Engineer: The target is the nucleoid-associated protein TBR22_10830 from Acidobacteriota.

Target sequence: MTKADQTGIPKAEGRMTKADEVQMNIQKMMQQAQQMQEKMQRQMAETVIEATAGGGLVSVKVNGAKQLLAITLDPEAVNKDDVEMLQDAILAAVQDAQRKADEKMNSTMSGMLGGLKLPGM

Starting minibinder: SPPPPTDEEMEAYLDRLIREAESEAERRLLERLKELLRRIEESGDEESLAEFLILAAMLNGFRLGARRGGGDENAEREIQFFLQYVYAKLLEQ

Structure prediction before any mutation:
């Protein structure tokens, strides 16, 4: 007595092959992966970091990708007889903004990883 | 129709990306991918493969977000490299 005799239906008929099962599995994985890709890409674009230098007279904004979005100068920061001081202040503000952007994106990534249902947790 | 990457080829690729990474966020994603690669080499379980592909896509999204108007074709080739690896591993089970 076996279970096969009771069914009378060939097991292969109407059954998914190994390749079919793998294809369905990879398709499901790809849907989840695409959602993650889009979420990370949006977080990079939507994050804005501001930093200042020169006693607050120079301000810059960057996004999560460290792209420069804006530079704002108080007219009091502009001295034609000391252009190097202005250049240094701008550079310092940009460097500080970019460092903060890296820190923010690391925190964002940690939060996204913590929100995933990952095997082996 | 090249063959899928081997474990050694995937490891070498990740090591190269770690050396080239310009941000701590990118390096952290890559280090996590290497950790998962070790688990896949040891067990090959579907859950580790699913996580590997998800993190590869997260890396791809991060790298796309960091680029200005370029690299879309390169990003698509990179995700296909990961996909072919995962597909081959699933078939081996």
């Amino acid at each position: 007595m076996t279970k096969a005799d009771q069914t009378g239906i060939p097991k292969a008929e109407g059954r998914m092959t190994k390749a079919d099962e793998v294809q369905m599995n990879i398709q499901k994985m790809m849907q989840q992966a695409q959602q993650m890709q889009e979420k990370m890409q949006r977080q990079m674009a939507e994050t804005v970091i501001e930093a200042t230098a020169g006693g607050g007279l120079v301000s810059v904004k960057v996004n999560g990708a460290k792209q420069l979005l804006a530079i704002t100068l108080d007219p009091e920061a502009v001295n034609k007889d000391d252009v190097e001081m202005l250049q240094d202040a701008i550079l310092a503000a940009v460097q500080d903004a970019q460092r903060k952007a890296d820190e923010k994106m690391n925190s964002t990534m940690s939060g996204m990883l913590g929100g995933l249902k990952l095997p082996g947790m | 129709s090249p063959p899928p990457p081997t474990d050694e080829e995937m490891e070498a690729y990740l090591d190269r990306l770690i050396r080239e990474a310009e941000s701590e966020a990118e390096r952290r994603l890559l280090e996590r991918l290497k950790e998962l690669l070790r688990r896949i080499e040891e067990s090959g379980d579907e859950e580790s493969l699913a996580e590997f592909l998800i993190l590869a896509a997260m890396l791809n999204g991060f790298r796309l977000g960091a680029r200005r108007g370029g690299g879309d074709e390169n990003a698509e080739r990179e995700i296909q490299f990961f996909l072919q690896y995962v597909y081959a591993k699933l078939l081996e089970q």

Analyst: All structures and outcomes discussed here are computed predictions, with no binding measurements behind them.

Engineer: What happens with tyrosine in place of the binder's Phe62?

Analyst: Phe62, in helix 3, rests against the target's Met40 and Met44. The variant is predicted to bind more tightly and becomes the best design so far. Tyrosine keeps those partners and also reaches the target's Met105 and Met109, so the slightly longer aromatic side chain may fill this methionine-rich patch better. The binder's Glu22 also gains a backbone hydrogen bond to target Lys66.

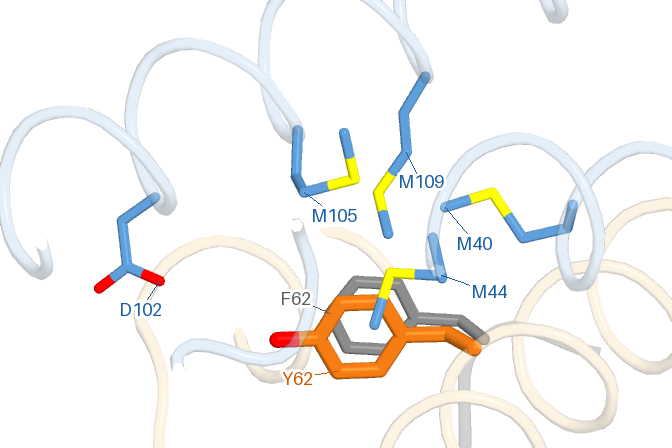
Tyrosine (orange) in place of the binder's Phe62 (gray), with target Met40, Met44, Asp102, Met105 and Met109 in blue. In every panel, a dashed line is a polar contact in that particular model; some don't hold up in repeat predictions, and the text doesn't count them.

Engineer: Keeping that, what about phenylalanine in place of Leu29, lysine in place of Arg32 and glutamate in place of Asn60?

Analyst: In helix 2, Leu29 contacts target Met109, and Arg32 brushes the target's C-terminal tail. Asn60, in helix 3, hydrogen-bonds to target Gln37. Together the mutations are computed to be unfavorable and are dropped. Phenylalanine still meets Met109, but lysine has no lasting contact and glutamate loses the hydrogen bond. That loss may matter, though no mutation is tested alone.

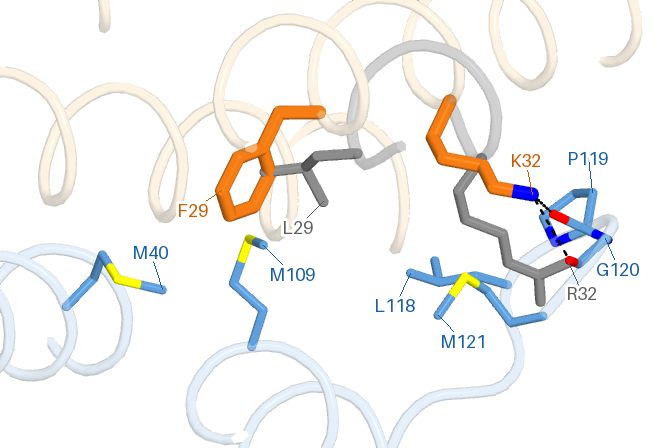
Lysine in place of Arg32 and phenylalanine in place of Leu29, with target Met40, Met109 and Leu118 through Met121.

Engineer: And lysine in place of Leu53?

Analyst: This helix 3 leucine lies against the target's Met29 and Ala33. The variant is predicted to bind far more weakly, so leucine stays. Lysine keeps Met29 and hydrogen-bonds to target Gln32, but the binder's Glu46 loses its bond to target Asn25. The new hydrogen bond probably cannot repay the cost of putting a charge on a nonpolar surface.

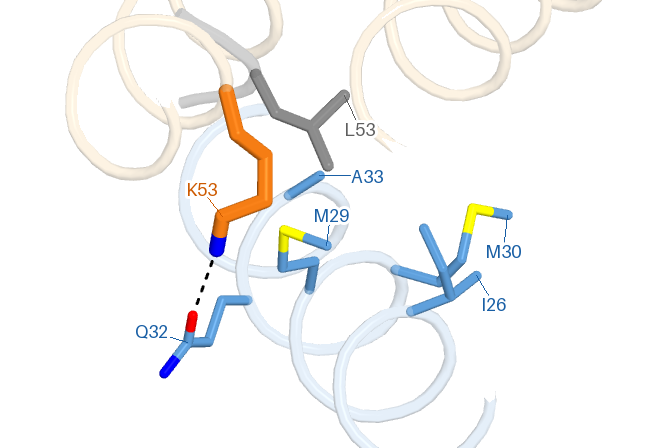
Lysine in place of Leu53, with target Ile26, Met29, Met30, Gln32 and Ala33.

Engineer: How does glutamate in place of Arg39 fare?

Analyst: Arg39, in helix 2, only grazes target Pro119. Predicted binding is about the same, and the mutation is not kept. Glutamate settles against that proline, which suggests that this edge of the interface accepts either charge.

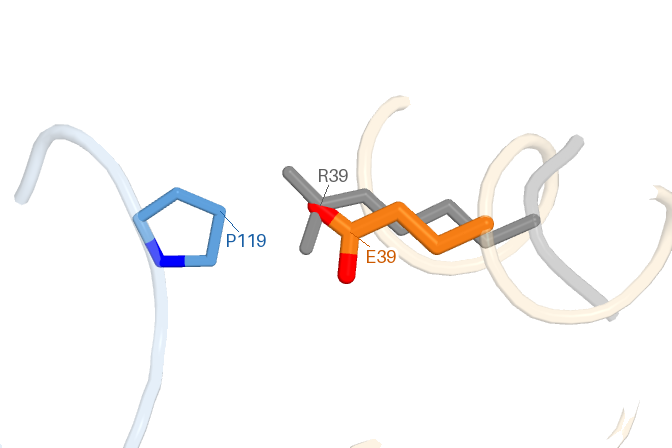
Glutamate in place of Arg39, beside target Pro119.

Engineer: What does glutamine in place of Gly61 do?

Analyst: Gly61, in helix 3, lightly touches the target's Gln37, Met40 and Gln41. This mutation is computed to be strongly unfavorable, and glycine remains. Glutamine presses against Gln37, while the binder's Leu53 shifts partners and its Glu22 and Glu46 lose their hydrogen bonds to the target. There is probably too little room for a long side chain, forcing the binder to sit differently.

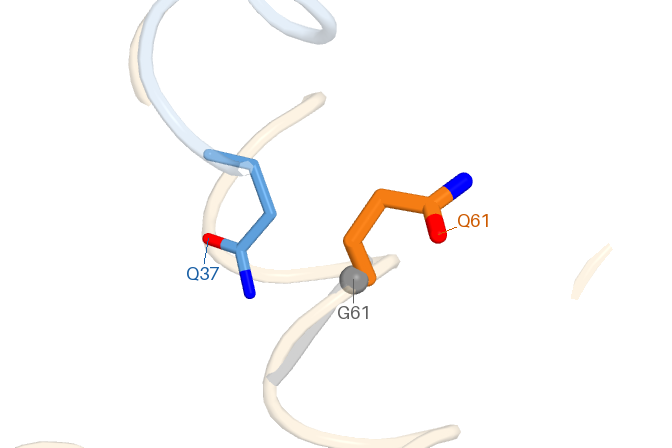
Glutamine in place of Gly61 near target Gln37, with the old binder overlaid on the new pose.

Engineer: What about methionine in place of Ile79?

Analyst: Ile79, in helix 4, makes only glancing contact with target Gln37. The change is computed to be neutral and is left out. Methionine just skims target Ala33, so neither side chain seems to contribute much.

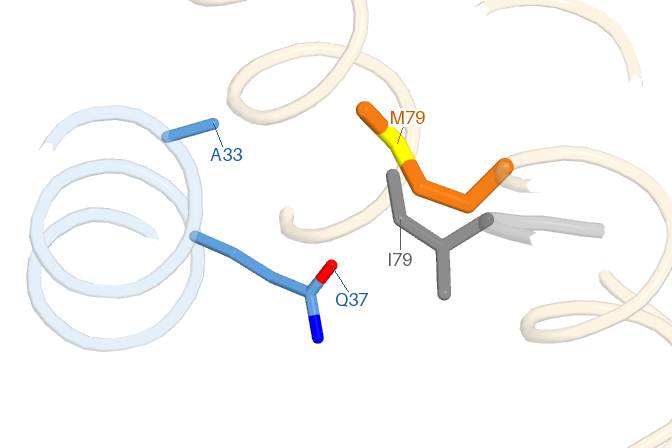
Methionine in place of Ile79, with target Ala33 and Gln37.

Engineer: Suppose the binder has alanine in place of Arg28, phenylalanine in place of Tyr62 and alanine in place of Leu91?

Analyst: Arg28, in helix 2, meets target Asn106, Tyr62 sits among the target's methionines, and Leu91, in helix 4, covers target Val22. This variant is predicted to bind more weakly and is set aside. Both alanines give up most or all contact, and phenylalanine loses target Met105 and Met109. That agrees with the earlier preference for tyrosine, although the alanines may share the cost.

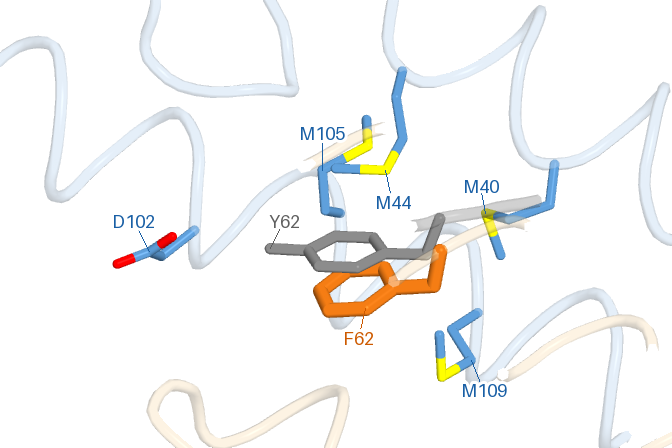
Phenylalanine in place of Tyr62, with target Met40, Met44, Asp102, Met105 and Met109.

Engineer: How about lysine in place of Ile54, tyrosine in place of Leu55 and lysine in place of Ala57?

Analyst: All lie in helix 3. Ile54 contacts the target's Gln32, Ala33, Met36 and Leu116, Leu55 its Leu113, and Ala57 its Ala33. The combination is computed to be highly unfavorable and is discarded. Lys54 retains only faint contacts, even as Tyr55 adds target Leu116 and Lys57 hydrogen-bonds to target Gln34 and Gln37. Losing the isoleucine's nonpolar fit is a plausible cause, but the effects cannot be separated.

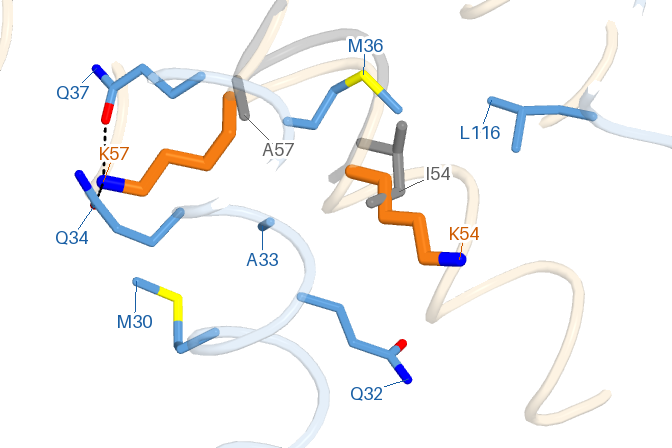
Lysines in place of Ile54 and Ala57, with target Met30, Gln32, Ala33, Gln34, Met36, Gln37 and Leu116.

Engineer: What comes of methionine in place of Arg28?

Analyst: Arg28 leans on target Asn106. Predicted affinity hardly moves, so the best design so far is unchanged. Methionine reaches the target's Met109 and Leu113, but binder Met58 loses target Met40 and binder Tyr62 loses Met109. The gains and losses may cancel.

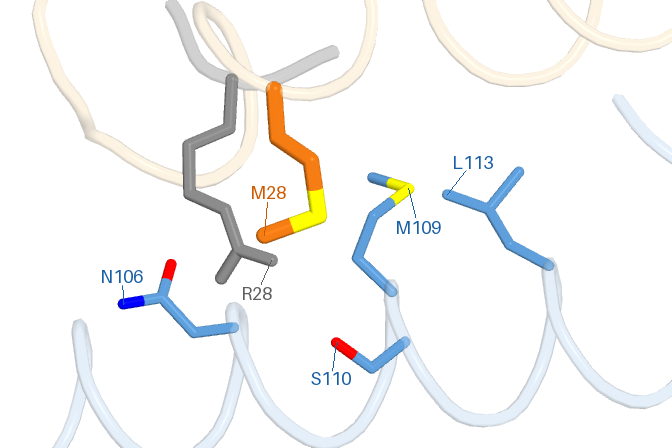
Methionine in place of Arg28, with target Asn106, Met109, Ser110 and Leu113.

Engineer: And tyrosine in place of Leu91?

Analyst: Leu91 touches target Val22 from near the binder's C-terminus. The variant is predicted to bind about equally well and is not adopted. Tyrosine keeps Val22 and adds the target's Lys18 and Ala19, with a backbone hydrogen bond to Lys18. Extra contact at this end apparently adds little.

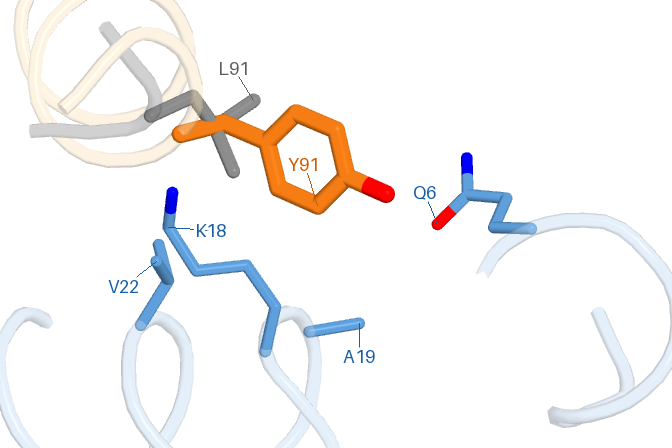
Tyrosine in place of Leu91, with target Gln6, Lys18, Ala19 and Val22.

Engineer: What is the effect of leucine in place of Ala50?

Analyst: Ala50, in helix 3, sits against target Met29. Computed binding is essentially unchanged, and the mutation is not retained. Leucine meets the same methionine, so the added bulk seems to fit without finding a new partner.

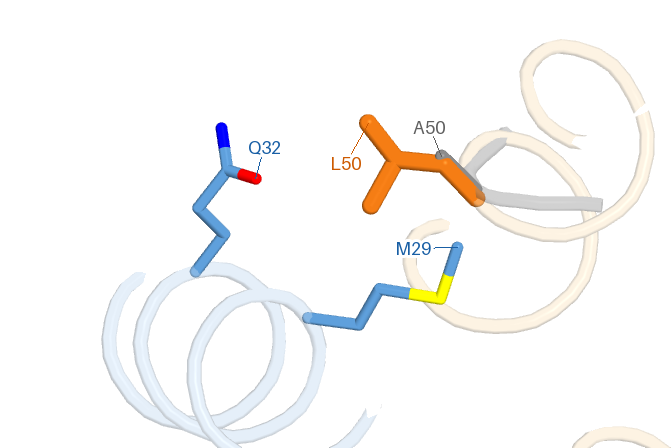
Leucine in place of Ala50, with target Met29 and Gln32.

Engineer: What about phenylalanine in place of Ile79?

Analyst: The isoleucine is just within reach of target Gln37. This too is predicted to be neutral and is left out. The ring finds target Met30, but the binder's Leu53 and Ile54 both lose target Ala33, perhaps offsetting the gain.

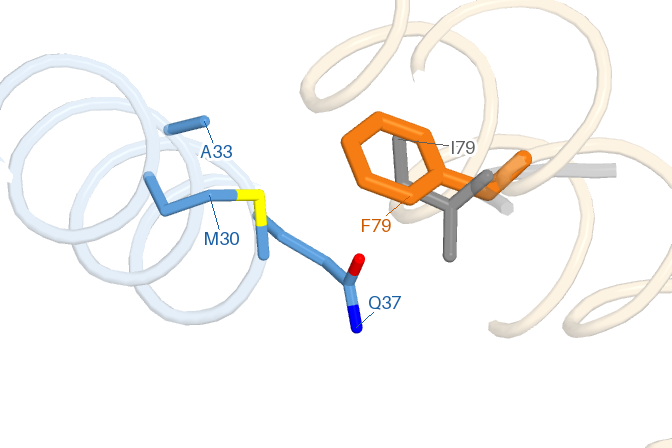
Phenylalanine in place of Ile79, with target Met30, Ala33 and Gln37.

Engineer: How does threonine in place of Glu46 turn out?

Analyst: Glu46, in helix 3, hydrogen-bonds to target Asn25. Modelled affinity stays level, and glutamate is kept. Threonine loses the bond and merely brushes the target's Asn25 and Met29, while binder Arg32 gains a hydrogen bond to the backbone of target Gly120. The original bond appears dispensable or replaceable.

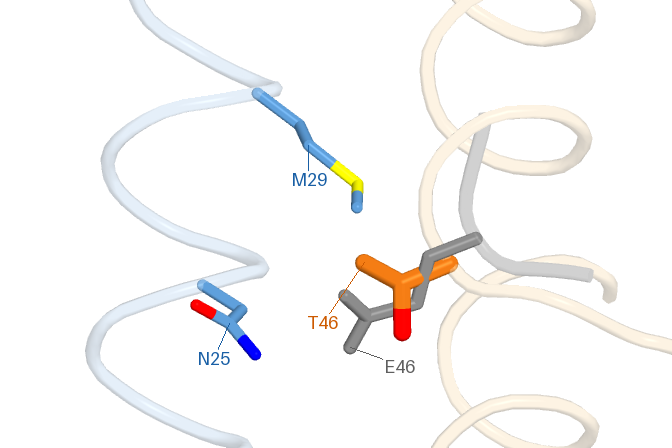
Threonine in place of Glu46, with target Asn25 and Met29.

Engineer: What happens with arginine in place of Ala50, glycine in place of Ala57 and glutamate in place of Leu64?

Analyst: Along helix 3, Ala50 contacts the target's Met29, Ala57 its Ala33, and Leu64 its Gln37 and Gln41. The variant is predicted to bind more tightly, so all three mutations join Tyr62 in the best design so far. Arginine keeps Met29, reaches target Leu118 and Pro119, and hydrogen-bonds to target Gln32, while Gly57 and Glu64 make only light contact. Arginine's long stem and polar tip may suit this mixed surface, but no variant isolates its contribution.

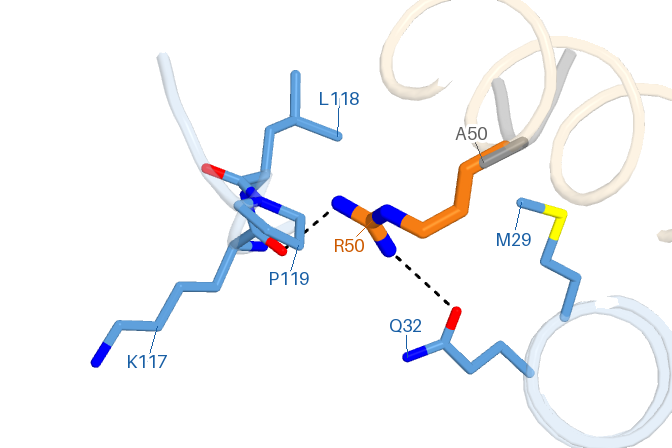
Arginine in place of Ala50, with target Met29, Gln32, Lys117, Leu118 and Pro119.

Engineer: On that design, what does alanine in place of Leu83 do?

Analyst: Leu83, in helix 4, spans the target's Ile26 and Met30. The mutation is computed to make little difference and is not carried forward. Alanine still touches Met30, suggesting that a large side chain is optional here.

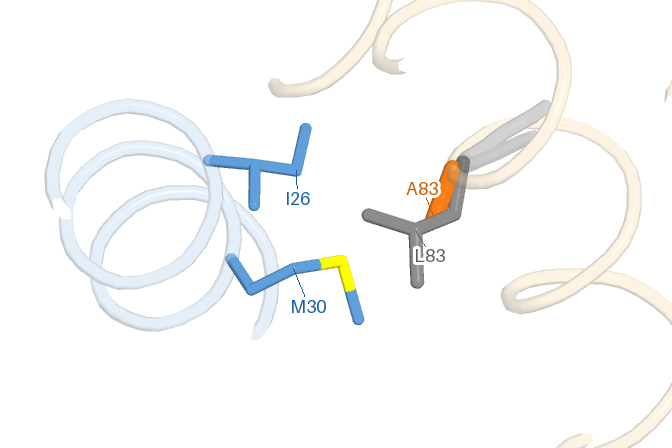
Alanine in place of Leu83, with target Ile26 and Met30.

Engineer: And leucine in place of Ile54, leucine in place of Val86 and histidine in place of Leu91?

Analyst: Ile54 now contacts the target's Gln32, Met36 and Leu116. In helix 4, Val86 meets target Ile26, while Leu91 touches target Ala19 and Val22 and makes a backbone hydrogen bond to target Lys18. This variant is predicted to bind much more weakly and is dropped. Leu54 keeps only Gln32, and neither Leu86 nor His91 holds on to the target. Shape may matter as well as hydrophobicity, since leucine branches differently from isoleucine and valine, though any of the mutations could be responsible.

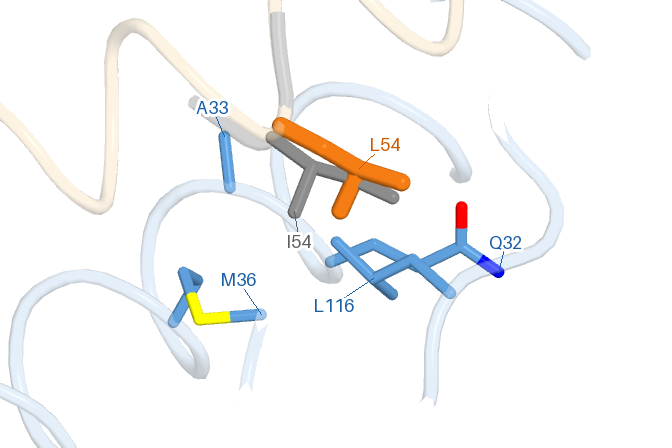
Leucine in place of Ile54, with target Gln32, Ala33, Met36 and Leu116.

Engineer: What about alanine in place of each of Gly65, Leu83 and Tyr87?

Analyst: Gly65, in helix 3, skims the target's Gln41, Met44, Ala65 and Gln67. In helix 4, Leu83 contacts target Ile26 and Met30, and Tyr87 target Val22. Predicted binding is similar, so none of these is kept. The binder's new Ala65 rests on Met44, Ala83 on Met30 and Ala87 on Ile26. Small side chains appear sufficient, although opposing effects could be hidden.

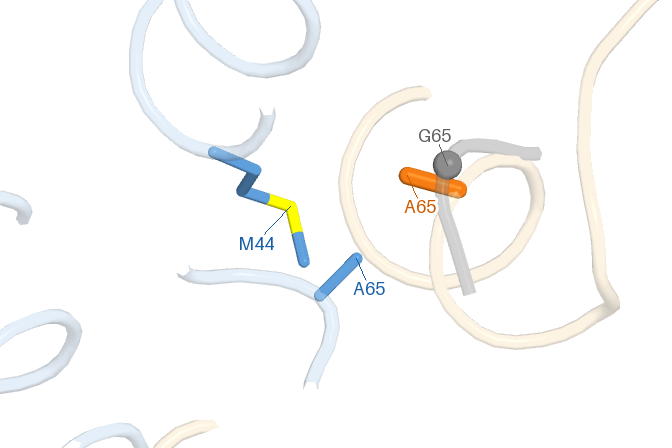
Alanine in place of the binder's Gly65, with target Met44 and Ala65.

Engineer: How does methionine in place of Arg28 fare on the current design?

Analyst: Arg28 still lies against target Asn106. Here the mutation is computed to be favorable, and it is kept. Methionine holds Asn106 and adds the target's Met109 and Ser110. Nearby, binder Ala25 gains a backbone hydrogen bond to Asn106, and binder Arg32 bonds to the backbone of target Leu113. The same mutation is neutral on the earlier design, so its value seems to depend on the rest of the binder. This time, binder Met58 and Tyr62 give up no contacts.

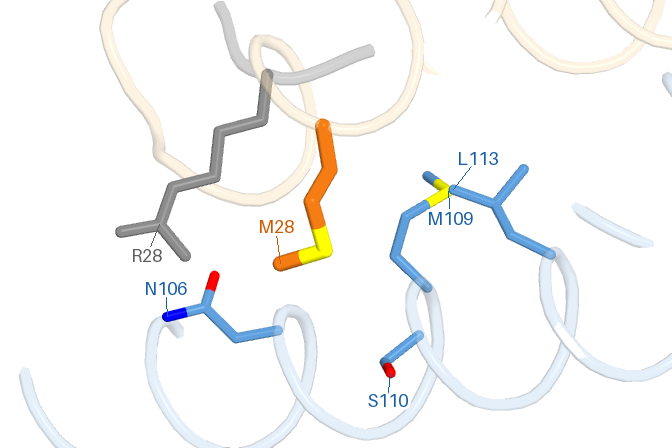
Methionine in place of Arg28, beside target Asn106, Met109, Ser110 and Leu113.

Engineer: Which design is best overall?

Analyst: That one, carrying Met28, Arg50, Gly57, Tyr62 and Glu64. It is predicted to bind far more tightly than the starting design, and its interface is modelled with confidence.

Its sequence: SPPPPTDEEMEAYLDRLIREAESEAERMLLERLKELLRRIEESGDEESLREFLILAGMLNGYREGARRGGGDENAEREIQFFLQYVYAKLLEQ

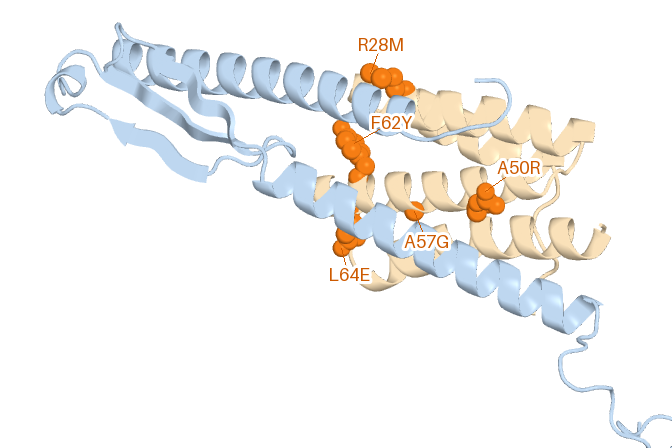
The whole final complex, with the target in pale blue, the binder in pale orange and side chains that differ from the start as orange spheres.

Engineer: What does this target want from a binder?

Analyst: The predictions favor a largely nonpolar face against the target's methionine-rich helices. Binder helix 3 is central, with Leu53 on the target's Met29 and Met30, Ile54 and Met58 around its Met36, and Tyr62 on its Met40 and Met44. Tyrosine is preferred to phenylalanine there, and Asn60 supplies a polar partner for target Gln37.

Arg50 is favored together with Gly57 and Glu64, though it retains only target Met29 in the final model. In that setting, a flexible, nonpolar methionine at binder position 28 suits the surface around target Met109. Helix 4 covers the target's Val22 and Ile26 with Val86, Leu90 and Leu91, while binder positions 39, 46, 79, 83 and 87 tolerate the replacements tried.

The clearest things to avoid are lysine at position 53 and glutamine at position 61, where the predictions favor a hydrophobic side chain and glycine, respectively. Keeping Ile54 also looks prudent, since both variants that replace it are predicted to bind far more weakly, although each carries other mutations.